# Computed interface of a minibinder on a mycobacterial YCII-related domain

## The target and its site

The target was a YCII-related domain-containing protein from Mycobacteriaceae, and the sequence shown may be one domain of it. The binder was a minibinder of 88 residues.

Target sequence: MSAAPASLFLFRLIPPRPDFAQTMTDVEQQAMAQHMTYWETLLAAGRVVVYGPVADPEGVWGLGVLRAGDRAEALAIADADPSVVAGINTYEVLEILNGATG

Starting binder sequence: SSHRLLTQEDIERIVNAKSPDEGIEVIAPKMSPSQRRLFRREARRNPNVQRNIREAAASDDPAEKRNLALKAAPIMWWLAADLIAESQ

In silico complex, binder last:
């Protein structure tokens, strides 16, 4: 398909605290519900290669691998995450150099 | 080894759960026996998991049921991920 984005970006979603699952407020729960819908929509649209929580011994964080034309587009996608908009989660975005997908 | 803890199919099963225990059982079998028992304990004692699934089960509004299931699912997802991460 000729429309595929040229680059891949690592998106790392950083939870606000280590006990997030145990202590989510109602506002946080609503934002995370919207967050799940947002990432499923991106996946269905072909904008995401993979997303999901990472079982990191230092603490769970969220992974997304984004298809974007450039870093500005990847940042726009990250900024639009409902959990980021709500001020709950923060993120990092890094370009994946020479990325290969199966 | 490599499968999703929480798929769209799993979310639909949580939407249709008749009780919090039924919703918890969507995730629990995917975990190892020792983690499964801990996950059940943590999910059962989580007031938000209990409330969201109980209210979803009691609702006759499909949109409300889905919203409540989607509020419970991230909590269970993070709880399961935490337990898996601790075993790494």
């Amino acid at each position: 398909m000729s429309a595929a984005p040229a680059s891949l970006f690592l998106f790392r979603l950083i939870p606000p605290r280590p006990d997030f699952a145990q202590t989510m407020t109602d506002v946080e729960q609503q934002a995370m519900a919207q967050h799940m819908t947002y990432w499923e929509t991106l996946l269905a649209a072909g904008r995401v290669v993979v997303y999901g929580p990472v079982a990191d011994p230092e603490g769970v964080w969220g992974l997304g691998v984004l298809r974007a034309g450039d870093r500005a587009e990847a940042l726009a996608i990250a900024d639009a995450d409902p959990s980021v908009v709500a001020g709950i989660n923060t993120y990092e975005v890094l370009e994946i150099l020479n990325g290969a997908t199966g | 080894s490599s499968h999703r803890l929480l798929t769209q199919e799993d979310i639909e099963r949580i939407v249709n759960a008749k009780s919090p225990d039924e919703g918890i059982e969507v995730i629990a079998p995917k975990m190892s026996p020792s983690q499964r028992r801990l996950f059940r304990r943590e999910a059962r004692r989580n007031p938000n998991v209990q409330r969201n699934i109980r209210e979803a089960a009691a609702s006759d509004d499909p949109a409300e049921k889905r919203n409540l299931a989607l509020k419970a699912a991230p909590i269970m997802w993070w709880l399961a991920a935490d337990l898996i991460a601790e075993s790494q």

The site on the target combined greasy and polar surface. Its helices supplied F20, A21, Q22, D26, Q29, Q30, M32, A33, M36, T37 and E40. Two strand residues, Y51 and P53, lay beside them, and loops added P15, P18, M24, A55, D56, P57 and V60. M24, M32 and M36 offered flexible hydrophobic side chains, the glutamines offered hydrogen-bonding groups, and D26 and E40 carried negative charge.

The starting binder met this surface mainly with helix 5. There, W77 lay against target M36, Y51, G52 and P53, while W78 covered target P15, A21 and V60. Binder K71 formed a salt bridge with target D26. In helix 4, binder N48 hydrogen-bonded to target Q29 and to the backbone of target M24. Near the N-terminus, binder R4 paired with target E40 and hydrogen-bonded to target Y51.

Structures and outcomes alike were computed by a model, and no experiment has confirmed any of them. Each design carried one mutation and was compared with the incumbent, the best design up to that point.

## The C-terminal half of helix 5

The first design carried D82Y, in helix 5 of the binder. D82Y on the binder was predicted to bind far worse than the incumbent, which was kept. D82 had made only light contact with target A21, Q22 and V60. With Y82 the model no longer settled on a confident placement of the binder, so no new contacts could be read. A likely reason is size: a bulky aromatic ring replaced a small, charged side chain close to the target.

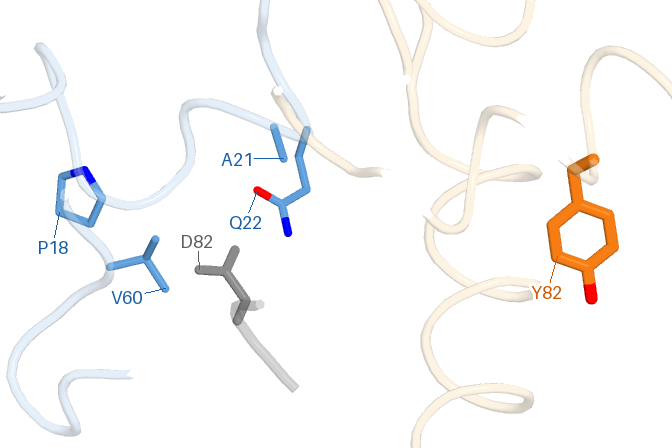
Close-up of D82Y laid onto the earlier design's pose, with the old side chain in gray, the new one in orange and target residues P18, A21, Q22 and V60 in blue. Dashes in these pictures mark polar contacts in a single prediction; the description keeps to bonds found in a majority of the models.

The second design carried A81M, one position earlier in the same helix. The mutation was predicted to weaken binding to the target by a large margin, and the incumbent stayed in place. A81 had rested against target P53 and V60. The model gave no dependable pose for M81, so its contacts are unknown. The longer side chain may have needed more room than the alanine had occupied.

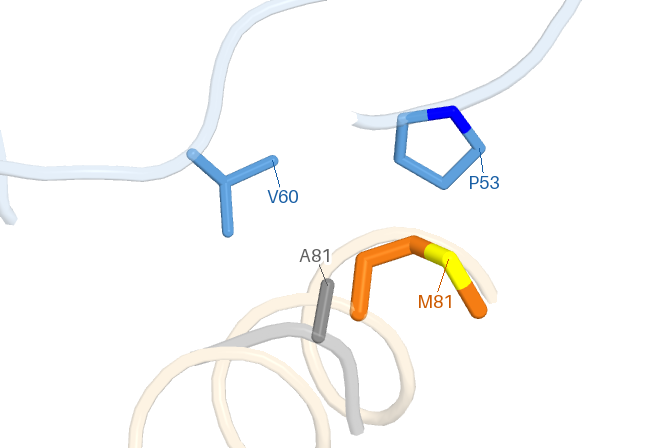
Close-up of A81M, with target residues P53 and V60.

The third design carried L79I, also in helix 5. Once this mutation was made, the predicted interaction with the target was strengthened, and the design became the new incumbent. L79 had packed against target A21 and Q22, whereas I79 kept only a light touch on A21. The two side chains are equally hydrophobic in character and differ mainly in shape. The contacts do not explain the gain, since fewer were seen after the change.

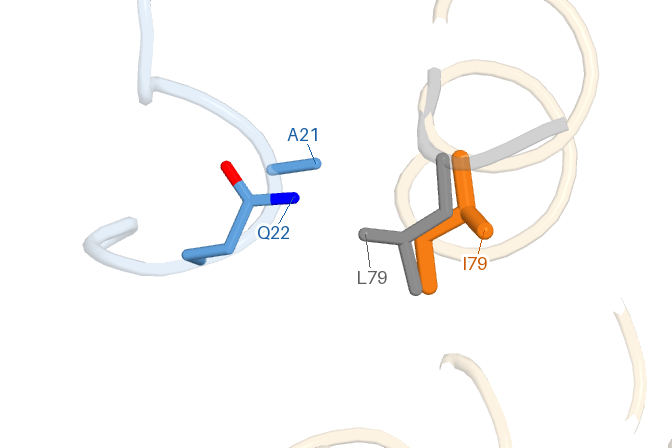
Close-up of L79I, with target residues A21 and Q22.

The fourth design added A85V, near the end of helix 5. Predicted binding to the target after A85V was about unchanged, tentatively, and the incumbent was retained. A85 had touched target A55. The larger V85 reached A55, D56 and P57, and binder I75 also gained contact with target A21. The added hydrophobic surface brought no clear predicted benefit, perhaps because this edge contributes little.

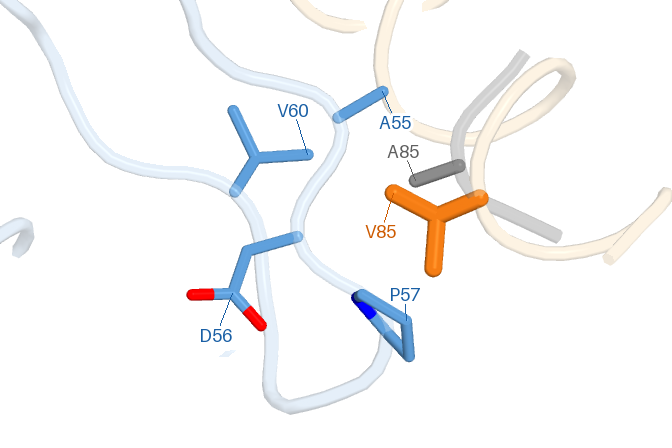
Close-up of A85V, with target residues A55, D56, P57 and V60.

The fifth design carried W77Y, in the middle of helix 5. Per the model, W77Y probably boosted affinity for the target, and it was carried forward as the new incumbent. W77 had packed against target M36, Y51, G52 and P53. Y77 is also aromatic, but it is smaller and bears a hydroxyl group, and it held no steady contact with the target in this model. The lost contacts leave the improvement unexplained.

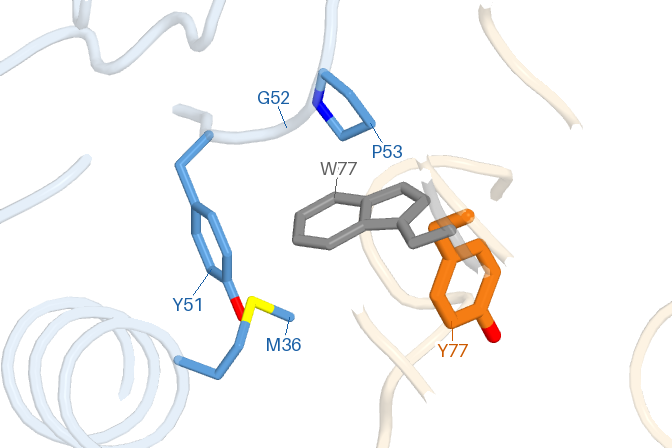
Close-up of W77Y, with target residues M36, Y51, G52 and P53.

The sixth design returned to position 81 with A81Y. Predicted affinity showed a steep decline from the incumbent, which remained in place. Y81 still lay against target P53 and V60, just as A81 had. Elsewhere, however, binder N48 lost its hydrogen bond to target Q29, and binder I84 lost its contact with target A55. As with M81, the extra bulk probably fitted poorly, here disturbing neighboring contacts.

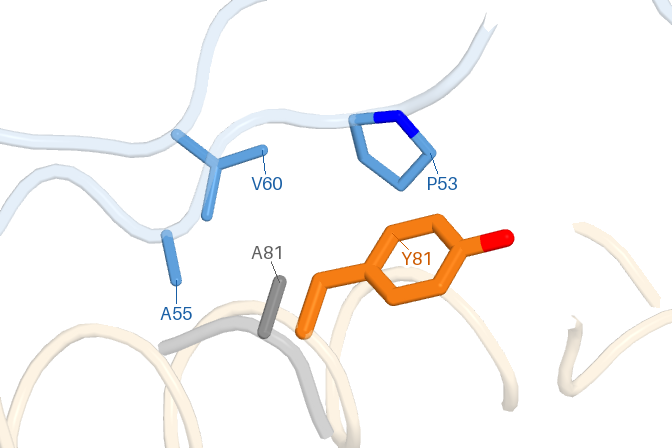
Close-up of A81Y, with target residues P53, A55 and V60.

The seventh design carried A85S, a second variant at position 85. A85S on the binder was predicted to bind about as well as the incumbent, which was not replaced. Both A85 and S85 lay against target A55 and D56. Serine is close to alanine in size and adds only a hydroxyl group, which gained no new contact here. That similarity probably accounts for the flat result.

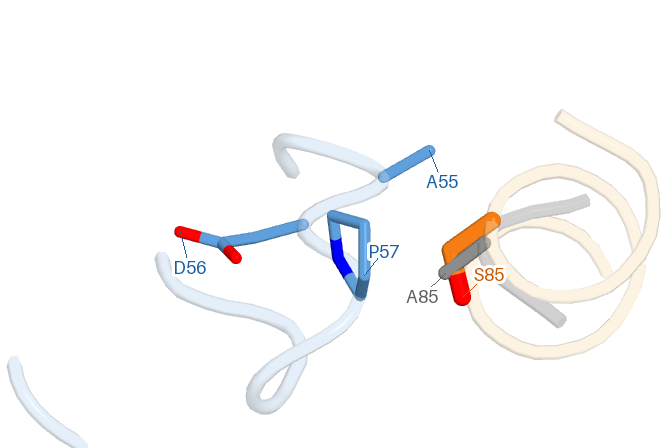
Close-up of A85S, with target residues A55, D56 and P57.

## The center of helix 5, and helix 4

The eighth design carried I75Q, in helix 5 of the binder. The mutation was predicted to weaken binding to the target, and the incumbent was kept. I75 had packed against target A21, M24 and Q29. Q75 hydrogen-bonded to the backbone of target A21 and still touched M24, but it lost Q29. Binder N46 also lost its hydrogen bond to the A21 backbone, although binder W78 gained contact with target M24, M32 and P53. The likely cost was putting a polar side chain where a hydrophobic one had packed.

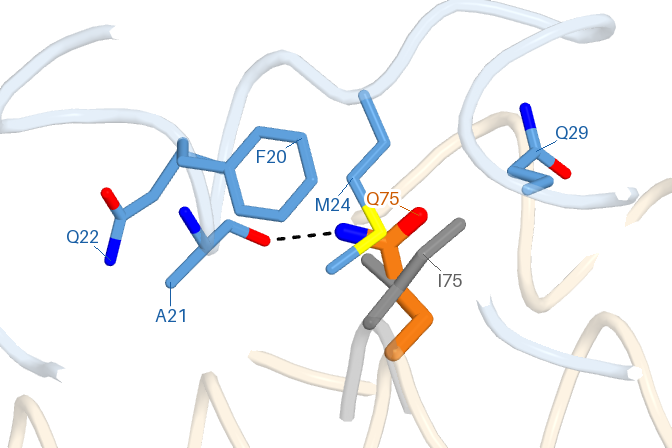
Close-up of I75Q, with target residues F20, A21, Q22, M24 and Q29.

The ninth design tried I75K at the same position. Once it was made, the predicted interaction with the target was badly undermined, and the incumbent stood. The starting contacts were again those of I75 with target A21, M24 and Q29, but K75 left the model without a confident arrangement. Lysine is charged as well as polar, so it probably suited this partly greasy spot even less than glutamine did.

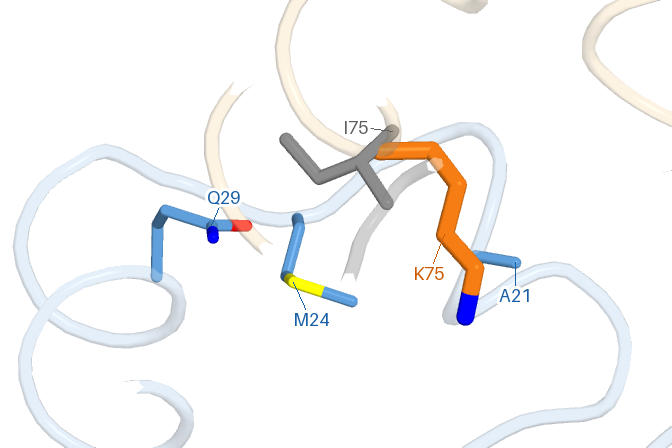
Close-up of I75K, with target residues A21, M24 and Q29.

The tenth design carried L70W, nearer the start of helix 5. Predicted binding to the target after L70W was reduced, tentatively, and the incumbent was retained. W70 packed against target A33, as L70 had. Binder Y77 gained contact with target M36, while binder I84 lost target A55. The much larger ring won no additional target contact of its own, and its bulk may have been awkward to accommodate.

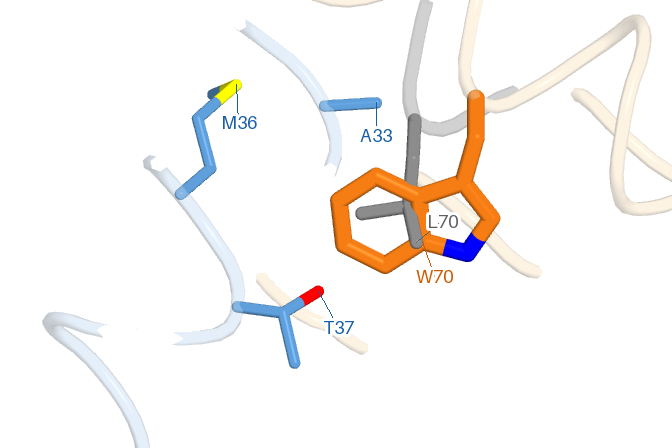
Close-up of L70W, with target residues A33, M36 and T37.

The eleventh design carried N48T, in helix 4 of the binder. Per the model, N48T probably lowered affinity for the target by a large amount, so the incumbent was kept. N48 had hydrogen-bonded to target Q29 and to the backbone of target M24. T48 still packed against Q29 but made neither hydrogen bond. Binder N67 also lost its bond to target Q30, and binder K71 its salt bridge with target D26. Threonine is shorter and lacks the amide group of asparagine, which probably explains the loss at this position.

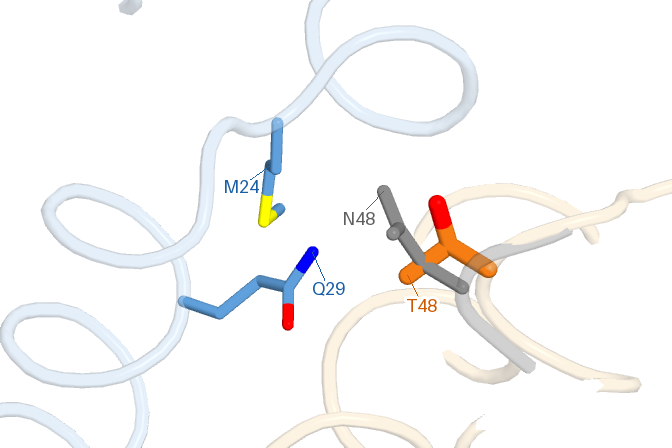
Close-up of N48T, with target residues M24 and Q29.

The twelfth design carried P74V, in helix 5. Predicted affinity showed an improvement over the incumbent, and this design took its place. P74 had packed against target M32 and M36, and V74 touched both and added M24. Binder K71 gained contact with target Q30. Against this, binder N48 lost its hydrogen bond to target Q29, I75 lost M24 and I84 lost A55. A hydrophobic valine beside three methionines plausibly helped, though the mixed changes elsewhere leave some doubt.

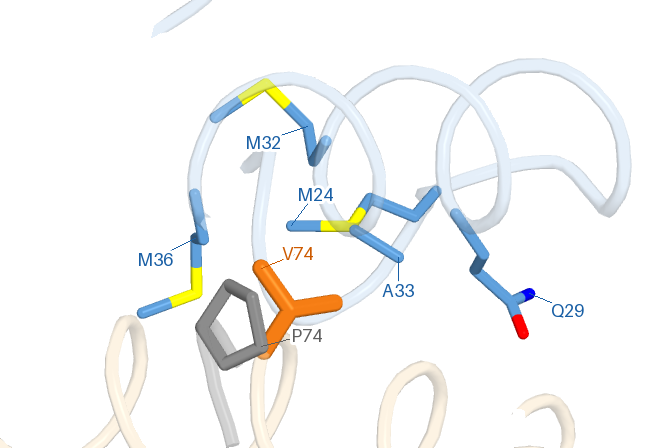
Close-up of P74V, with target residues M24, Q29, M32, A33 and M36.

## Helix 4, helix 3 and the connecting loops

The thirteenth design carried P47E, in helix 4 between N46 and N48. P47E on the binder was predicted to bind about as well as the incumbent, which stayed in place. Neither P47 nor E47 held a steady contact with the target. The new negative charge therefore had no evident partner, which fits the absence of a predicted effect.

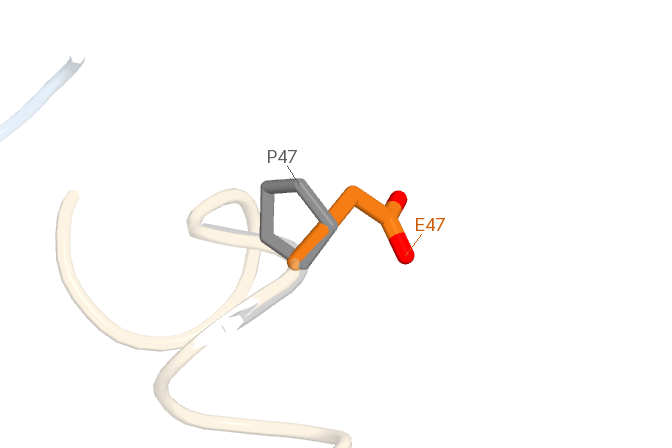
Close-up of P47E, where no target residue is close enough to be drawn.

The fourteenth design carried S19N, in a loop of the binder. The mutation was predicted to leave binding to the target about unchanged, and the incumbent was retained. Both side chains are polar and uncharged, with asparagine the larger. Neither made steady contact with the target, so the swap probably had little to act on at the interface.

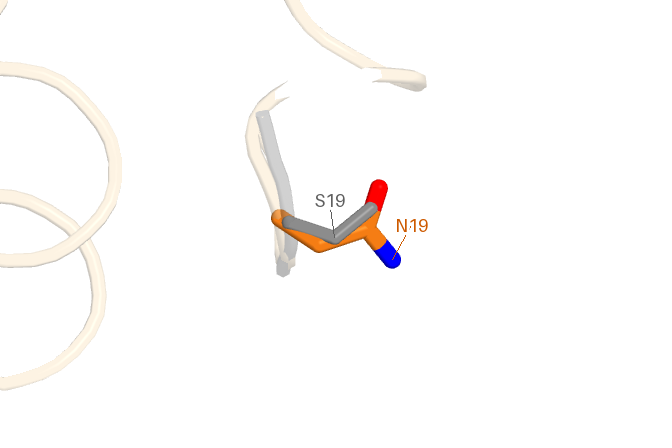
Close-up of S19N, where no target residue is close enough to be drawn.

The fifteenth design carried R51M, in helix 4. Once it was made, the predicted interaction with the target was preserved much as in the incumbent, which was not replaced. The mutation exchanged a positively charged side chain for a hydrophobic one. Because R51 had no steady target contact and M51 gained none, losing the charge probably removed no important interaction.

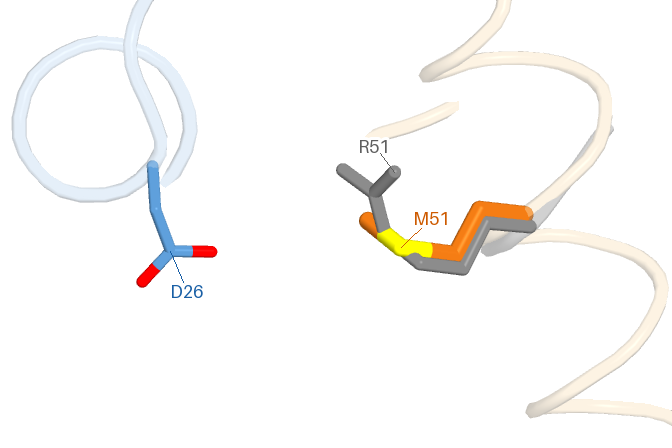
Close-up of R51M, with target residue D26.

The sixteenth design carried R40K, in helix 3. Predicted binding to the target after R40K was about unchanged, tentatively, and the incumbent was kept. The positive charge was conserved, and neither side chain held a steady contact with the target. A conservative swap at such a position would be expected to matter little.

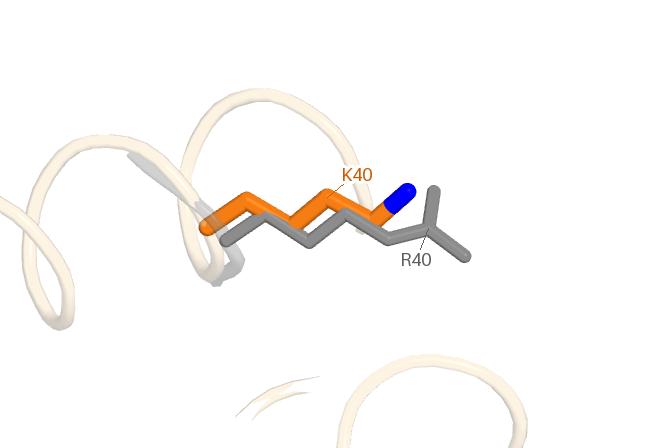
Close-up of R40K, where no target residue is close enough to be drawn.

## Helix 5 revisited, and the C-terminal loop

The seventeenth design carried L70R, a second variant at position 70. Per the model, L70R probably did not alter affinity for the target appreciably, and the incumbent remained. L70 had packed against target A33, while R70 only grazed A33 and T37. Replacing a hydrophobic side chain with a charged one was tolerated, which suggests that the leucine's packing had contributed little.

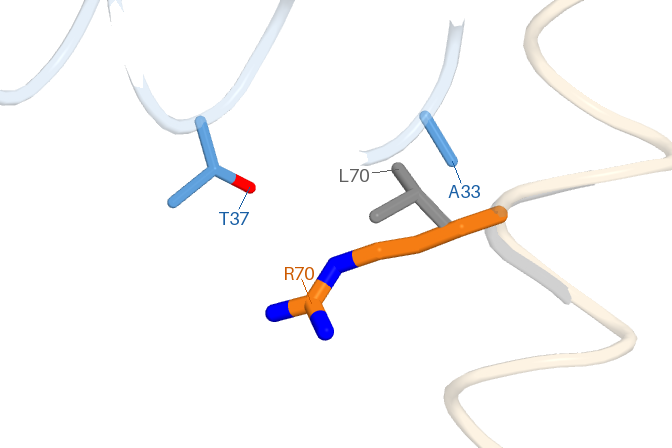
Close-up of L70R, with target residues A33 and T37.

The eighteenth design carried W78F, in helix 5. Predicted affinity showed no clear departure from the incumbent, which was retained. W78 had covered target P15, F20, A21, M24 and V60. F78 kept F20, A21 and M24, lost P15 and V60, and gained M32, while binder I75 regained target M24. Phenylalanine is smaller but still aromatic and hydrophobic, which may be why the exchange came out even.

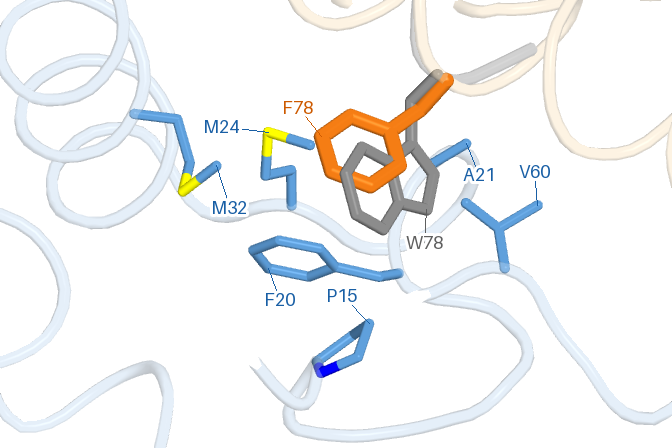
Close-up of W78F, with target residues P15, F20, A21, M24, M32 and V60.

The last design carried Q88L, in the loop at the binder's C-terminus. Q88L on the binder was predicted to bind about as well as the incumbent, which stayed unchanged. Both Q88 and L88 packed against target A55 and P57, and binder L70 lost its contact with target A33. Exchanging a polar side chain for a hydrophobic one left the local contacts intact, consistent with the flat prediction.

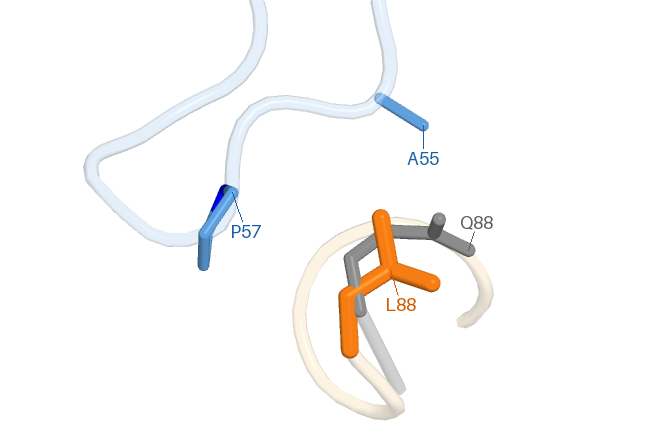
Close-up of Q88L, with target residues A55 and P57.

## The final complex

The overall best design was therefore the starting binder with L79I, W77Y and P74V, and it was predicted to bind far better than the start. Its modelled interface was confident, but whether it binds in reality is unknown.

Final binder sequence: SSHRLLTQEDIERIVNAKSPDEGIEVIAPKMSPSQRRLFRREARRNPNVQRNIREAAASDDPAEKRNLALKAAVIMYWIAADLIAESQ

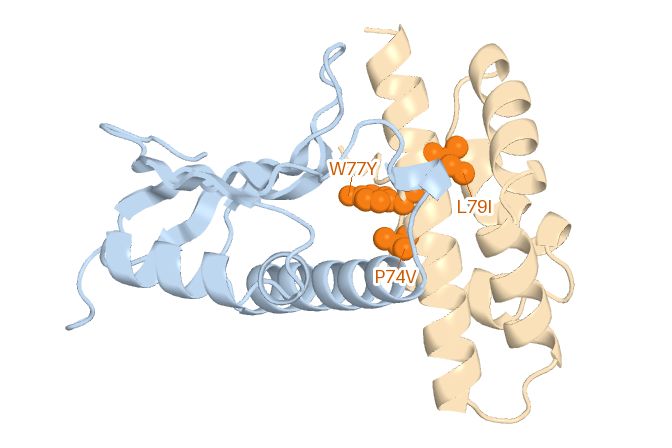
The whole final complex, with the target in pale blue, the binder in pale orange and the side chains that differ from the start shown as orange spheres.

In this model, V74 lay against target M24, M32 and M36, and W78 against P15, F20, A21, M24 and V60. Y77 rested on target P53. Binder K71 packed against target Q29 and Q30 instead of forming the original salt bridge with D26, while R4 still paired with E40.

## What this target wants from a binder

The predictions favor a helix that lays hydrophobic side chains along the target's methionines and alanines. At position 74, valine was preferred to proline beside M24, M32 and M36. Position 75 favored isoleucine, with glutamine worse and lysine far worse. Position 78 accepted either tryptophan or phenylalanine, so a large aromatic side chain appears sufficient there.

Space was as important as greasiness. Alanine at position 81 was strongly favored over both methionine and tyrosine, which argues for a small side chain facing P53 and V60. Tyrosine at position 82 was also predicted to be very costly. Tyrosine at 77 and isoleucine at 79 were preferred to the original tryptophan and leucine, but the contacts do not show why, so these preferences are best not generalized.

In helix 4, the predictions favor asparagine at position 48, whose side chain can hydrogen-bond to the M24 backbone. Threonine there was far worse. R4, N46, N52, N67 and K71 also made polar contacts with the target in the final model, but none of them was varied, so their individual importance remains untested.

Other positions were more permissive. Position 85 accepted alanine, serine or valine, and position 88 accepted glutamine or leucine. Position 70 tolerated leucine or arginine but not tryptophan. The single changes tried at 19, 40, 47 and 51, none in steady contact with the target, had little predicted effect. On balance, the predictions favor keeping the hydrophobic core of helix 5 and the asparagine at 48, and avoiding bulk at 81 and 82 and polar or charged side chains at 75.